Side-chain preferences of a minibinder against a YCII-related domain-containing protein

A loop phenylalanine, with an aspartate beside it and a tryptophan nearby, marks the binding site on the target, a YCII-related domain-containing protein. The site continues along a target helix bearing both aliphatic and polar side chains. A 94-residue minibinder faces this surface with its second and third helices.

Target sequence: MKYLVLIFGDTDTTWTGSGEDVATIRALTELKHELAASGELVSSEGLDFPSAGKVVQIRDGVRVVTDGPFGEAKEQIAGFFMIDTSDERAQEIAGQVSAVVGDRVELRETLLSAP

Starting binder sequence: SYGGDGKPLTPEERRRDARLEAEFERLFAEQRRVFAALVANAPNLDPADEERFMELFHAILKIANRIADVKLRQRLKRALVELFEAFFDLLVAN

Predicted starting complex, target first:
Amino acid sequence: MKYLVLIFGDTDTTWTGSGEDVATIRALTELKHELAASGELVSSEGLDFPSAGKVVQIRDGVRVVTDGPFGEAKEQIAGFFMIDTSDERAQEIAGQVSAVVGDRVELRETLLSAP
Amino acid sequence: SYGGDGKPLTPEERRRDARLEAEFERLFAEQRRVFAALVANAPNLDPADEERFMELFHAILKIANRIADVKLRQRLKRALVELFEAFFDLLVAN
């Protein structure tokens, strides 16, 4: 089954804060390579700063674009892994990510596949 | 030269983009020098150079995100990402 491992960070310091940024990148890169070698990795992405994002809405048939992030949430999505594996293994992988990033990690199974 | 709204850039936007691009290139050249130093010292990657690389990545990305010309911004961000992917590869190999 496919799972999304969501990594959340602070809106002001998504990839910063301490010297741990490099150690985090190293550990996540090693995990990415391991998951690719095992065939469990579907994809992974690190996202741009939340402030560089755009909120896009349709109002009266017109596209309205404003600066992100959407809402006032303290934590913002910073990146993700998409993995294809068992439920138990997905929780293990999410635990490894959580141990590395020190940030909030959410594991969510996919429900609907896009064409 | 077109902005994210599909309209041509104003003369002021073009001038600002030129300054931002020059600043990008200056910092990106420094980041390439830091990366070259990391490669030269492999497999013993200097933690100070690793940290400096990441500081430059964040600063350069902020500059790129201020560029109004969509094609210029995308081209500069691609170059930044390609160097960052090489940095990832270096970390894993060492």

Every statement about binding rests on a prediction, and the structures too are computed rather than measured. All mutations are in the binder, and each mutant is made from and compared with the template, the best design up to that point.

(1) Met54Phe and Asn65Lys alter helix 2, where Met54 rests on target Ile25, and Asn65 hydrogen-bonds to target Asp48 and touches Ala52. The mutant scores far below the starting template. It cannot be placed reliably on the target, so neither the added bulk nor the loss of the amide can be singled out.

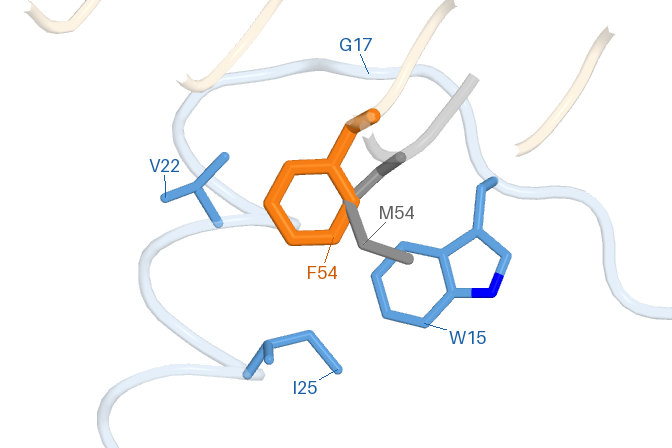
Met54Phe near target Trp15, Gly17, Val22 and Ile25, with the old side chain gray, the new one orange and target residues blue. Only one of the repeated predictions is pictured each time, with dashes for its possible hydrogen bonds; a bond that most other predictions lack is treated as absent in the text.

(2) Phe88Gln replaces a helix 3 ring lying against target Ile25 and Thr29. The mutation is predicted to stabilize the complex greatly, and this mutant becomes the template. Gln88 hydrogen-bonds to Thr29, whose hydroxyl is probably better served by an amide than by a nonpolar ring. The gain comes despite lost contacts with target Trp15 and His33.

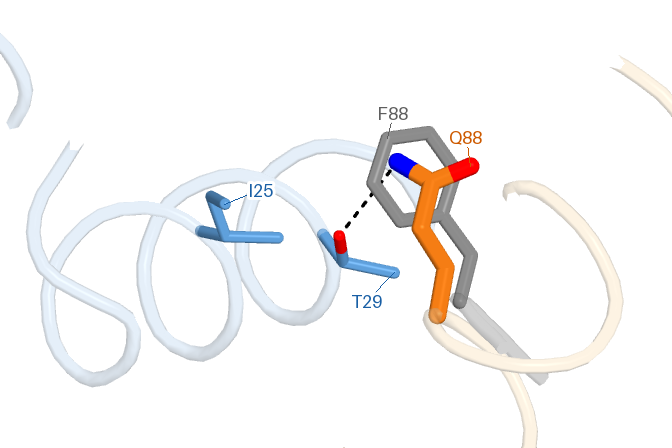
Phe88Gln with target Ile25 and Thr29.

(3) Leu91Asp changes a helix 3 residue that contacts target Val22, Ile25 and Arg26 and makes a backbone hydrogen bond to that arginine. It is computed to be highly unfavorable. No dependable binding arrangement emerges, plausibly because a short, charged side chain cannot cover this nonpolar patch.

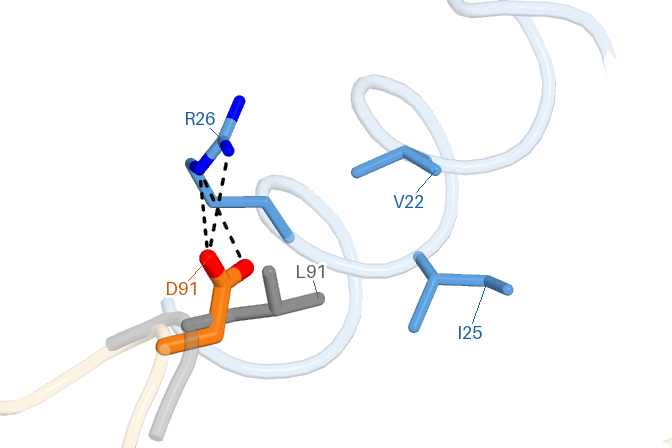
Leu91Asp with target Val22, Ile25 and Arg26.

(4) Leu91Val shortens the same leucine while keeping it aliphatic. This mutant scores below the template. Val91 reaches only target Arg26, although binder Val92 gains target His33. The patch appears to require reach as well as hydrophobicity.

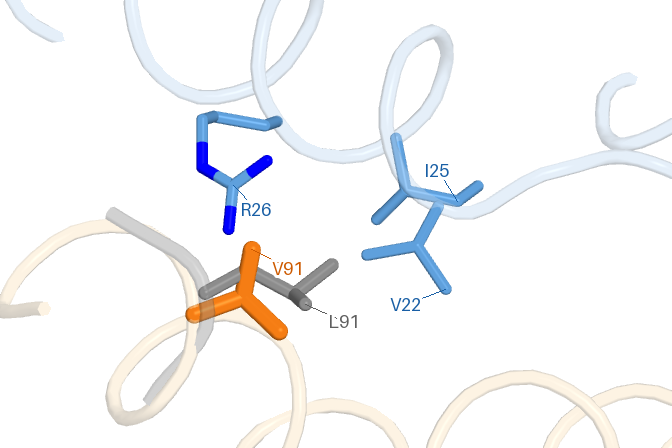
Leu91Val beside target Val22, Ile25 and Arg26.

(5) Val92Arg puts a long cation in place of a helix 3 valine that sits against target Thr29 and Glu30. The prediction is a less stable complex. Arg92 keeps Thr29 and both touches and hydrogen-bonds to target His33, but forms no salt bridge with Glu30. The new bond seemingly does not repay the loss of valine's compact fit.

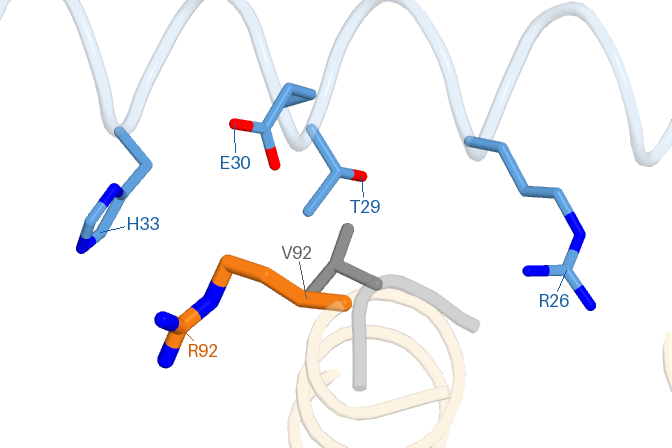
Val92Arg with target Arg26, Thr29, Glu30 and His33.

(6) Lys62Glu reverses the charge of a helix 2 residue lying on target Phe49. The result scores far below the template, and its position on the target is uncertain. Lysine's long methylene chain and positive charge can both suit an aromatic ring, whereas glutamate may also be repelled by target Asp48.

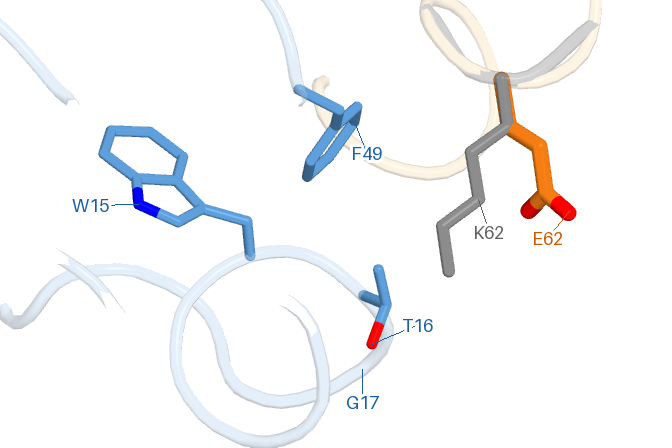
Lys62Glu, overlaid on the template's pose, with target Trp15, Thr16, Gly17 and Phe49.

(7) Leu91Gln substitutes a neutral amide for the leucine covering target Val22, Ile25 and Arg26. It is predicted to destabilize the complex severely. No reliable pose results, but comparison with mutant 3 suggests that polarity is costly here even without charge.

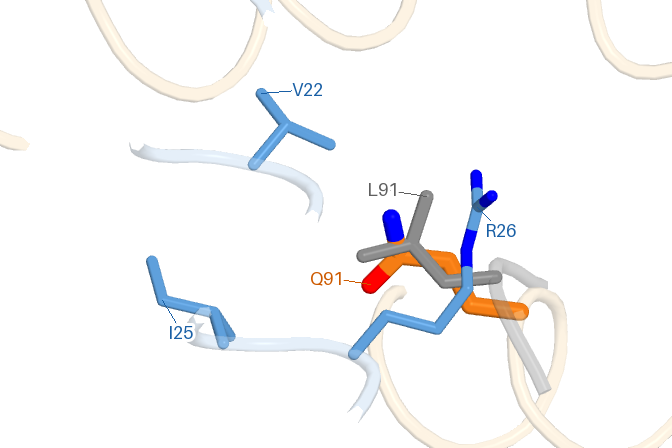
Leu91Gln with target Val22, Ile25 and Arg26.

(8) Val92His places an imidazole where valine meets target Thr29 and Glu30. The change is computed to be unfavorable. His92 hydrogen-bonds to Glu30 and leans on target His33, but leaves Thr29, and binder Leu91 loses target Val22. As with arginine, an added hydrogen bond seems to come at the expense of packing.

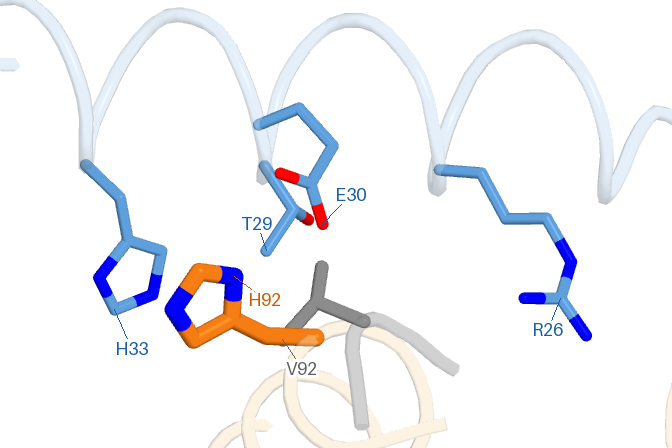
Val92His beside target Arg26, Thr29, Glu30 and His33.

(9) Phe87Trp and Leu91Asp are combined in helix 3, where Phe87 only grazes target Val22 and Leu91 covers Val22, Ile25 and Arg26. The pair scores below the template. The binder shifts, bringing Trp87 onto target Ile25 and Arg26 and leaving Asp91 without a persistent partner. Helix 2 gains contacts with target Trp15, Gly19 and Val22, while binder Val92 loses target Thr29 and Glu30. The penalty is smaller than for Leu91Asp alone, perhaps because tryptophan covers part of the vacated patch.

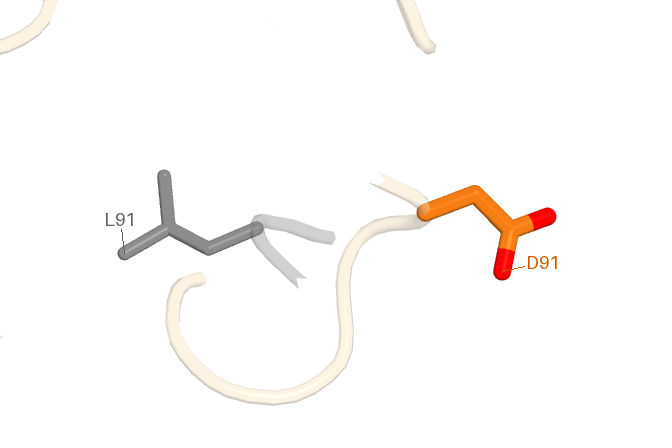
Leu91Asp, with the template binder overlaid on the new pose and no target residue near enough to draw.

(10) Lys62Gly removes the side chain on target Phe49, and Gln88Phe exchanges the amide bonded to target Thr29 for the original ring. Together they are computed to be highly unfavorable. Gly62 scarcely reaches Phe49, and Phe88 only skims target Ile25 and Thr29. New helix 2 contacts with target Trp15 and Thr16 do not compensate. Given mutant 2, the reversion could explain the drop, so the cost of glycine is unresolved.

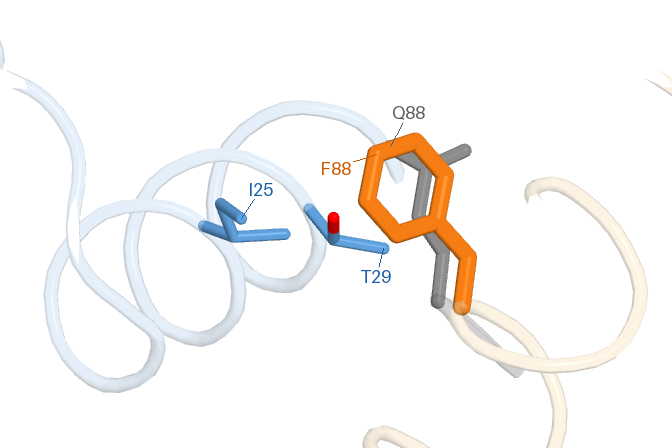
Gln88Phe with target Ile25 and Thr29.

(11) Glu51Asp shortens a helix 2 acid in marginal contact with target Val22. The mutant scores about level with the template, which is retained. Asp51 only brushes target Gly19 and Val22, consistent with a peripheral position where length matters little.

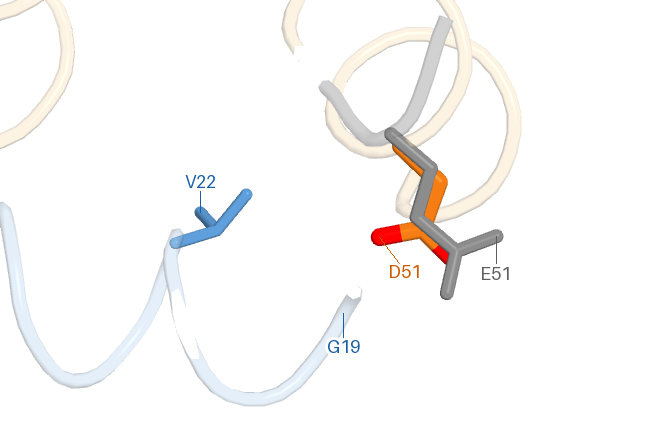
Glu51Asp near target Gly19 and Val22.

(12) Met54Asp and Gln88Leu replace, respectively, the methionine on target Ile25 and the glutamine bonded to target Thr29. A large destabilization is predicted. Both new side chains make only glancing contacts, and binder Phe84 and Leu91 also lose Ile25. An acid near target Ile25 and Glu20, the missing hydrogen bond, or both may be responsible.

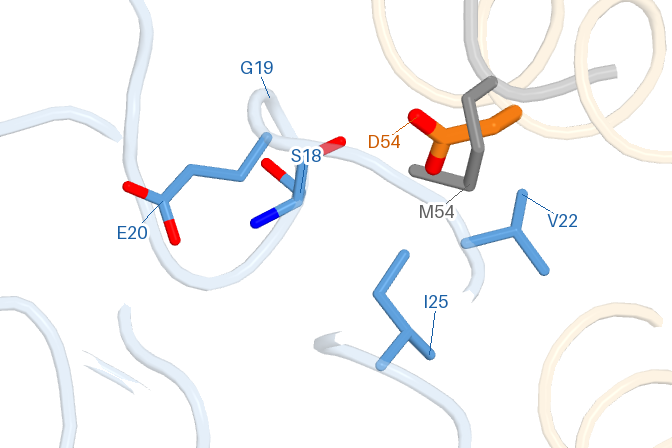
Met54Asp with target Ser18, Gly19, Glu20, Val22 and Ile25.

(13) Gly4Asp, in a loop near the binder's amino terminus, and Glu55Gln, in helix 2, alter residues with no lasting target contact. This mutant scores above the template and replaces it. Asp4 forms a salt bridge with target Lys54, and Gln55 lies against target Gly17. Binder Met54 adds target Gly17 and Val22, and binder His58 regains target Trp15. The ion pair and the closer fit of helix 2 may both help, but the mutations are not tested separately.

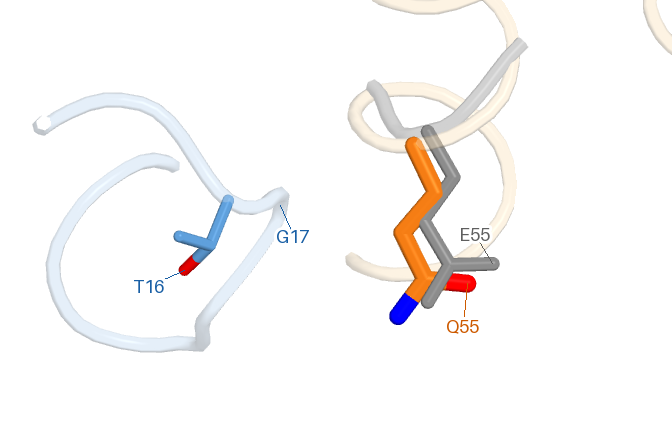
Glu55Gln with target Thr16 and Gly17.

(14) Asn65Arg lengthens the residue that bonds to target Asp48 and touches Ala52, while Phe84Leu trims a helix 3 side chain on target Ile25. The combination is computed to be strongly unfavorable. Arg65 forms a salt bridge with target Asp12, hydrogen-bonds to target Ser51 and contacts Phe49 and Ala52, but gives up Asp48. Leu84 has no consistent partner, and binder Leu91 also leaves Ile25. Losses at either site may outweigh the new polar contacts.

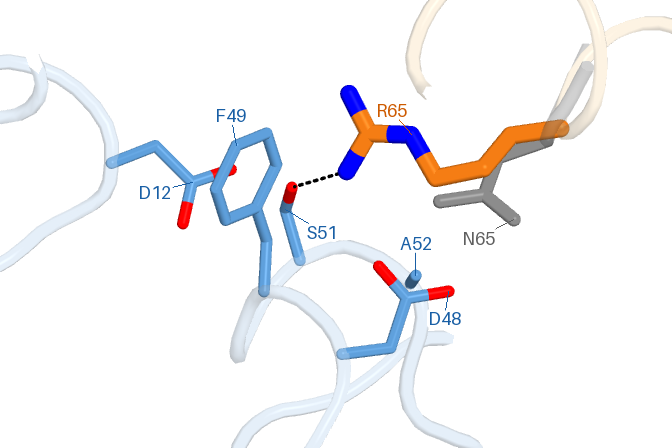
Asn65Arg with target Asp12, Asp48, Phe49, Ser51 and Ala52.

(15) His58Phe changes a helix 2 ring that rests on target Trp15 and hydrogen-bonds to its backbone. It is predicted to stabilize the complex and is carried forward in the template. Phe58 contacts target Trp15, Gly17 and Phe49, while binder Met54 gains target Asp21 and binder Leu91 loses target Ile25. A nonpolar ring spanning the target's aromatic side chains is apparently worth more than the hydrogen bond.

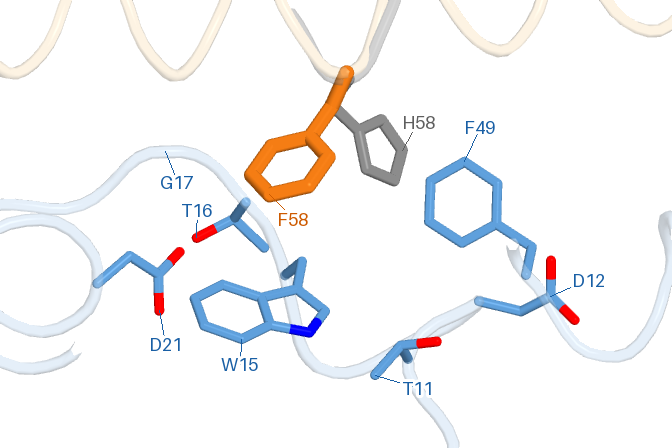
His58Phe among target residues including Trp15, Gly17, Asp21 and Phe49.

(16) Lys62Thr and Val92Lys replace the lysine on target Phe49 and the valine on target Thr29 and Glu30. The mutant scores far below the template. Thr62 hardly meets Phe49, and Lys92 instead touches and hydrogen-bonds to target His33. Binder Met54 and Leu91 also lose some packing. Both mutations resemble earlier unfavorable ones, and either could contribute.

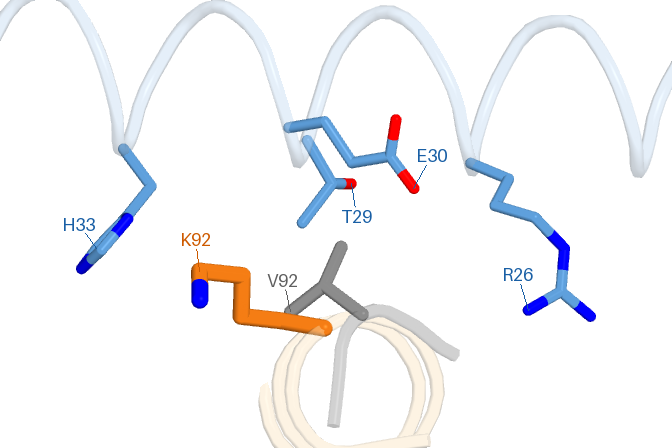
Val92Lys with target Arg26, Thr29, Glu30 and His33.

(17) Gln55Ala truncates the side chain against target Gly17. Predicted stability is essentially unchanged, and the template keeps Gln55. Ala55 makes only faint contact with target Thr16 and Gly17. The gain in mutant 13 therefore probably owes more to Asp4, or to removal of the Glu55 charge, than to the amide itself.

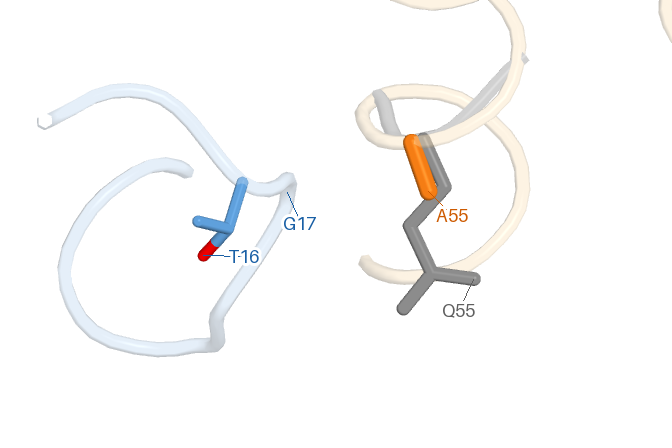
Gln55Ala near target Thr16 and Gly17.

(18) Leu91Asp is now made in the current template, where the leucine contacts target Val22 and Arg26. It is computed to be highly unfavorable here as well. Asp91 stays against Arg26 and forms a salt bridge with it, but leaves Val22. The ion pair probably cannot offset the lost nonpolar contact and the cost of desolvating a carboxylate.

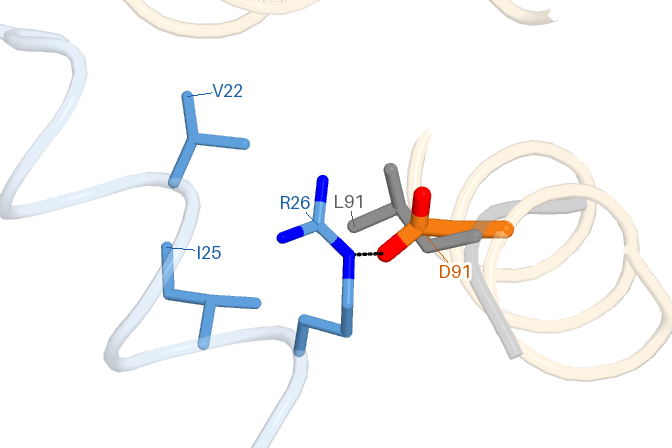
Leu91Asp beside target Val22, Ile25 and Arg26.

(19) Asp4Glu lengthens the acid paired with target Lys54. The mutant scores about the same as the template and is not adopted. Glu4 keeps the salt bridge, suggesting that the loop accommodates either length.

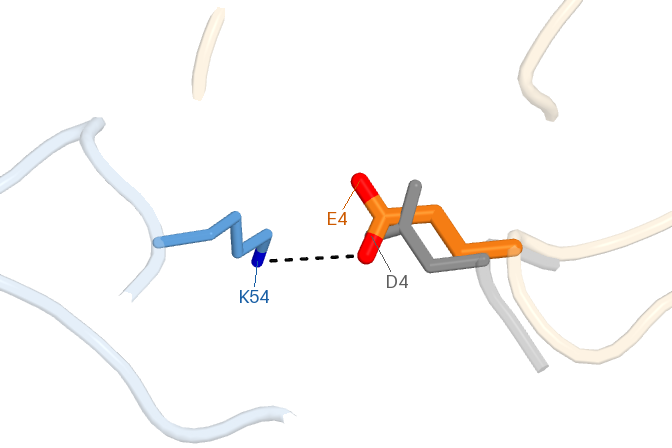
Asp4Glu with target Lys54.

The best design overall is mutant 15, which carries Gly4Asp, Glu55Gln, His58Phe and Phe88Gln. It scores far above the starting design, and its interface is predicted with confidence.

Final binder sequence: SYGDDGKPLTPEERRRDARLEAEFERLFAEQRRVFAALVANAPNLDPADEERFMQLFFAILKIANRIADVKLRQRLKRALVELFEAFQDLLVAN

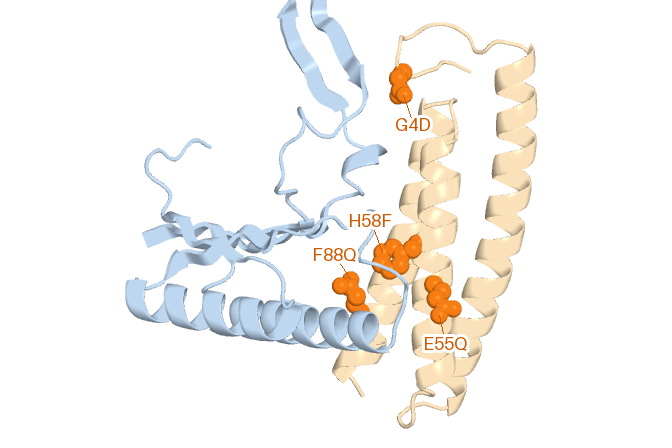
The whole final complex, with the target pale blue, the binder pale orange and side chains that differ from the start as orange spheres.

Along the target helix, the predictions favor nonpolar cover for Val22, Ile25 and the stem of Arg26, supplied by binder Met54, Phe84 and Leu91. The evidence is firmest for Leu91, since the other two are changed only in double mutants. Beside this patch, they favor glutamine at binder position 88 to hydrogen-bond with target Thr29, and a compact valine at 92.

At the target loops, the predictions favor phenylalanine at binder position 58, against Trp15 and Phe49, and lysine at 62, on Phe49. Binder Asn65 and Lys77 provide polar partners for target Asp48, binder Leu61 adds packing on target Phe49, and binder Glu50 pairs with target Arg26, although none of these four is tested alone. Either acid at binder position 4 reaches target Lys54, and positions 51 and 55 tolerate shorter side chains.

The predictions disfavor shorter or polar residues at binder position 91, large polar residues at 92 and an acid at 62. On this surface, a new hydrogen bond or salt bridge is not expected to help if it displaces the close aliphatic packing of binder Leu91 or Val92.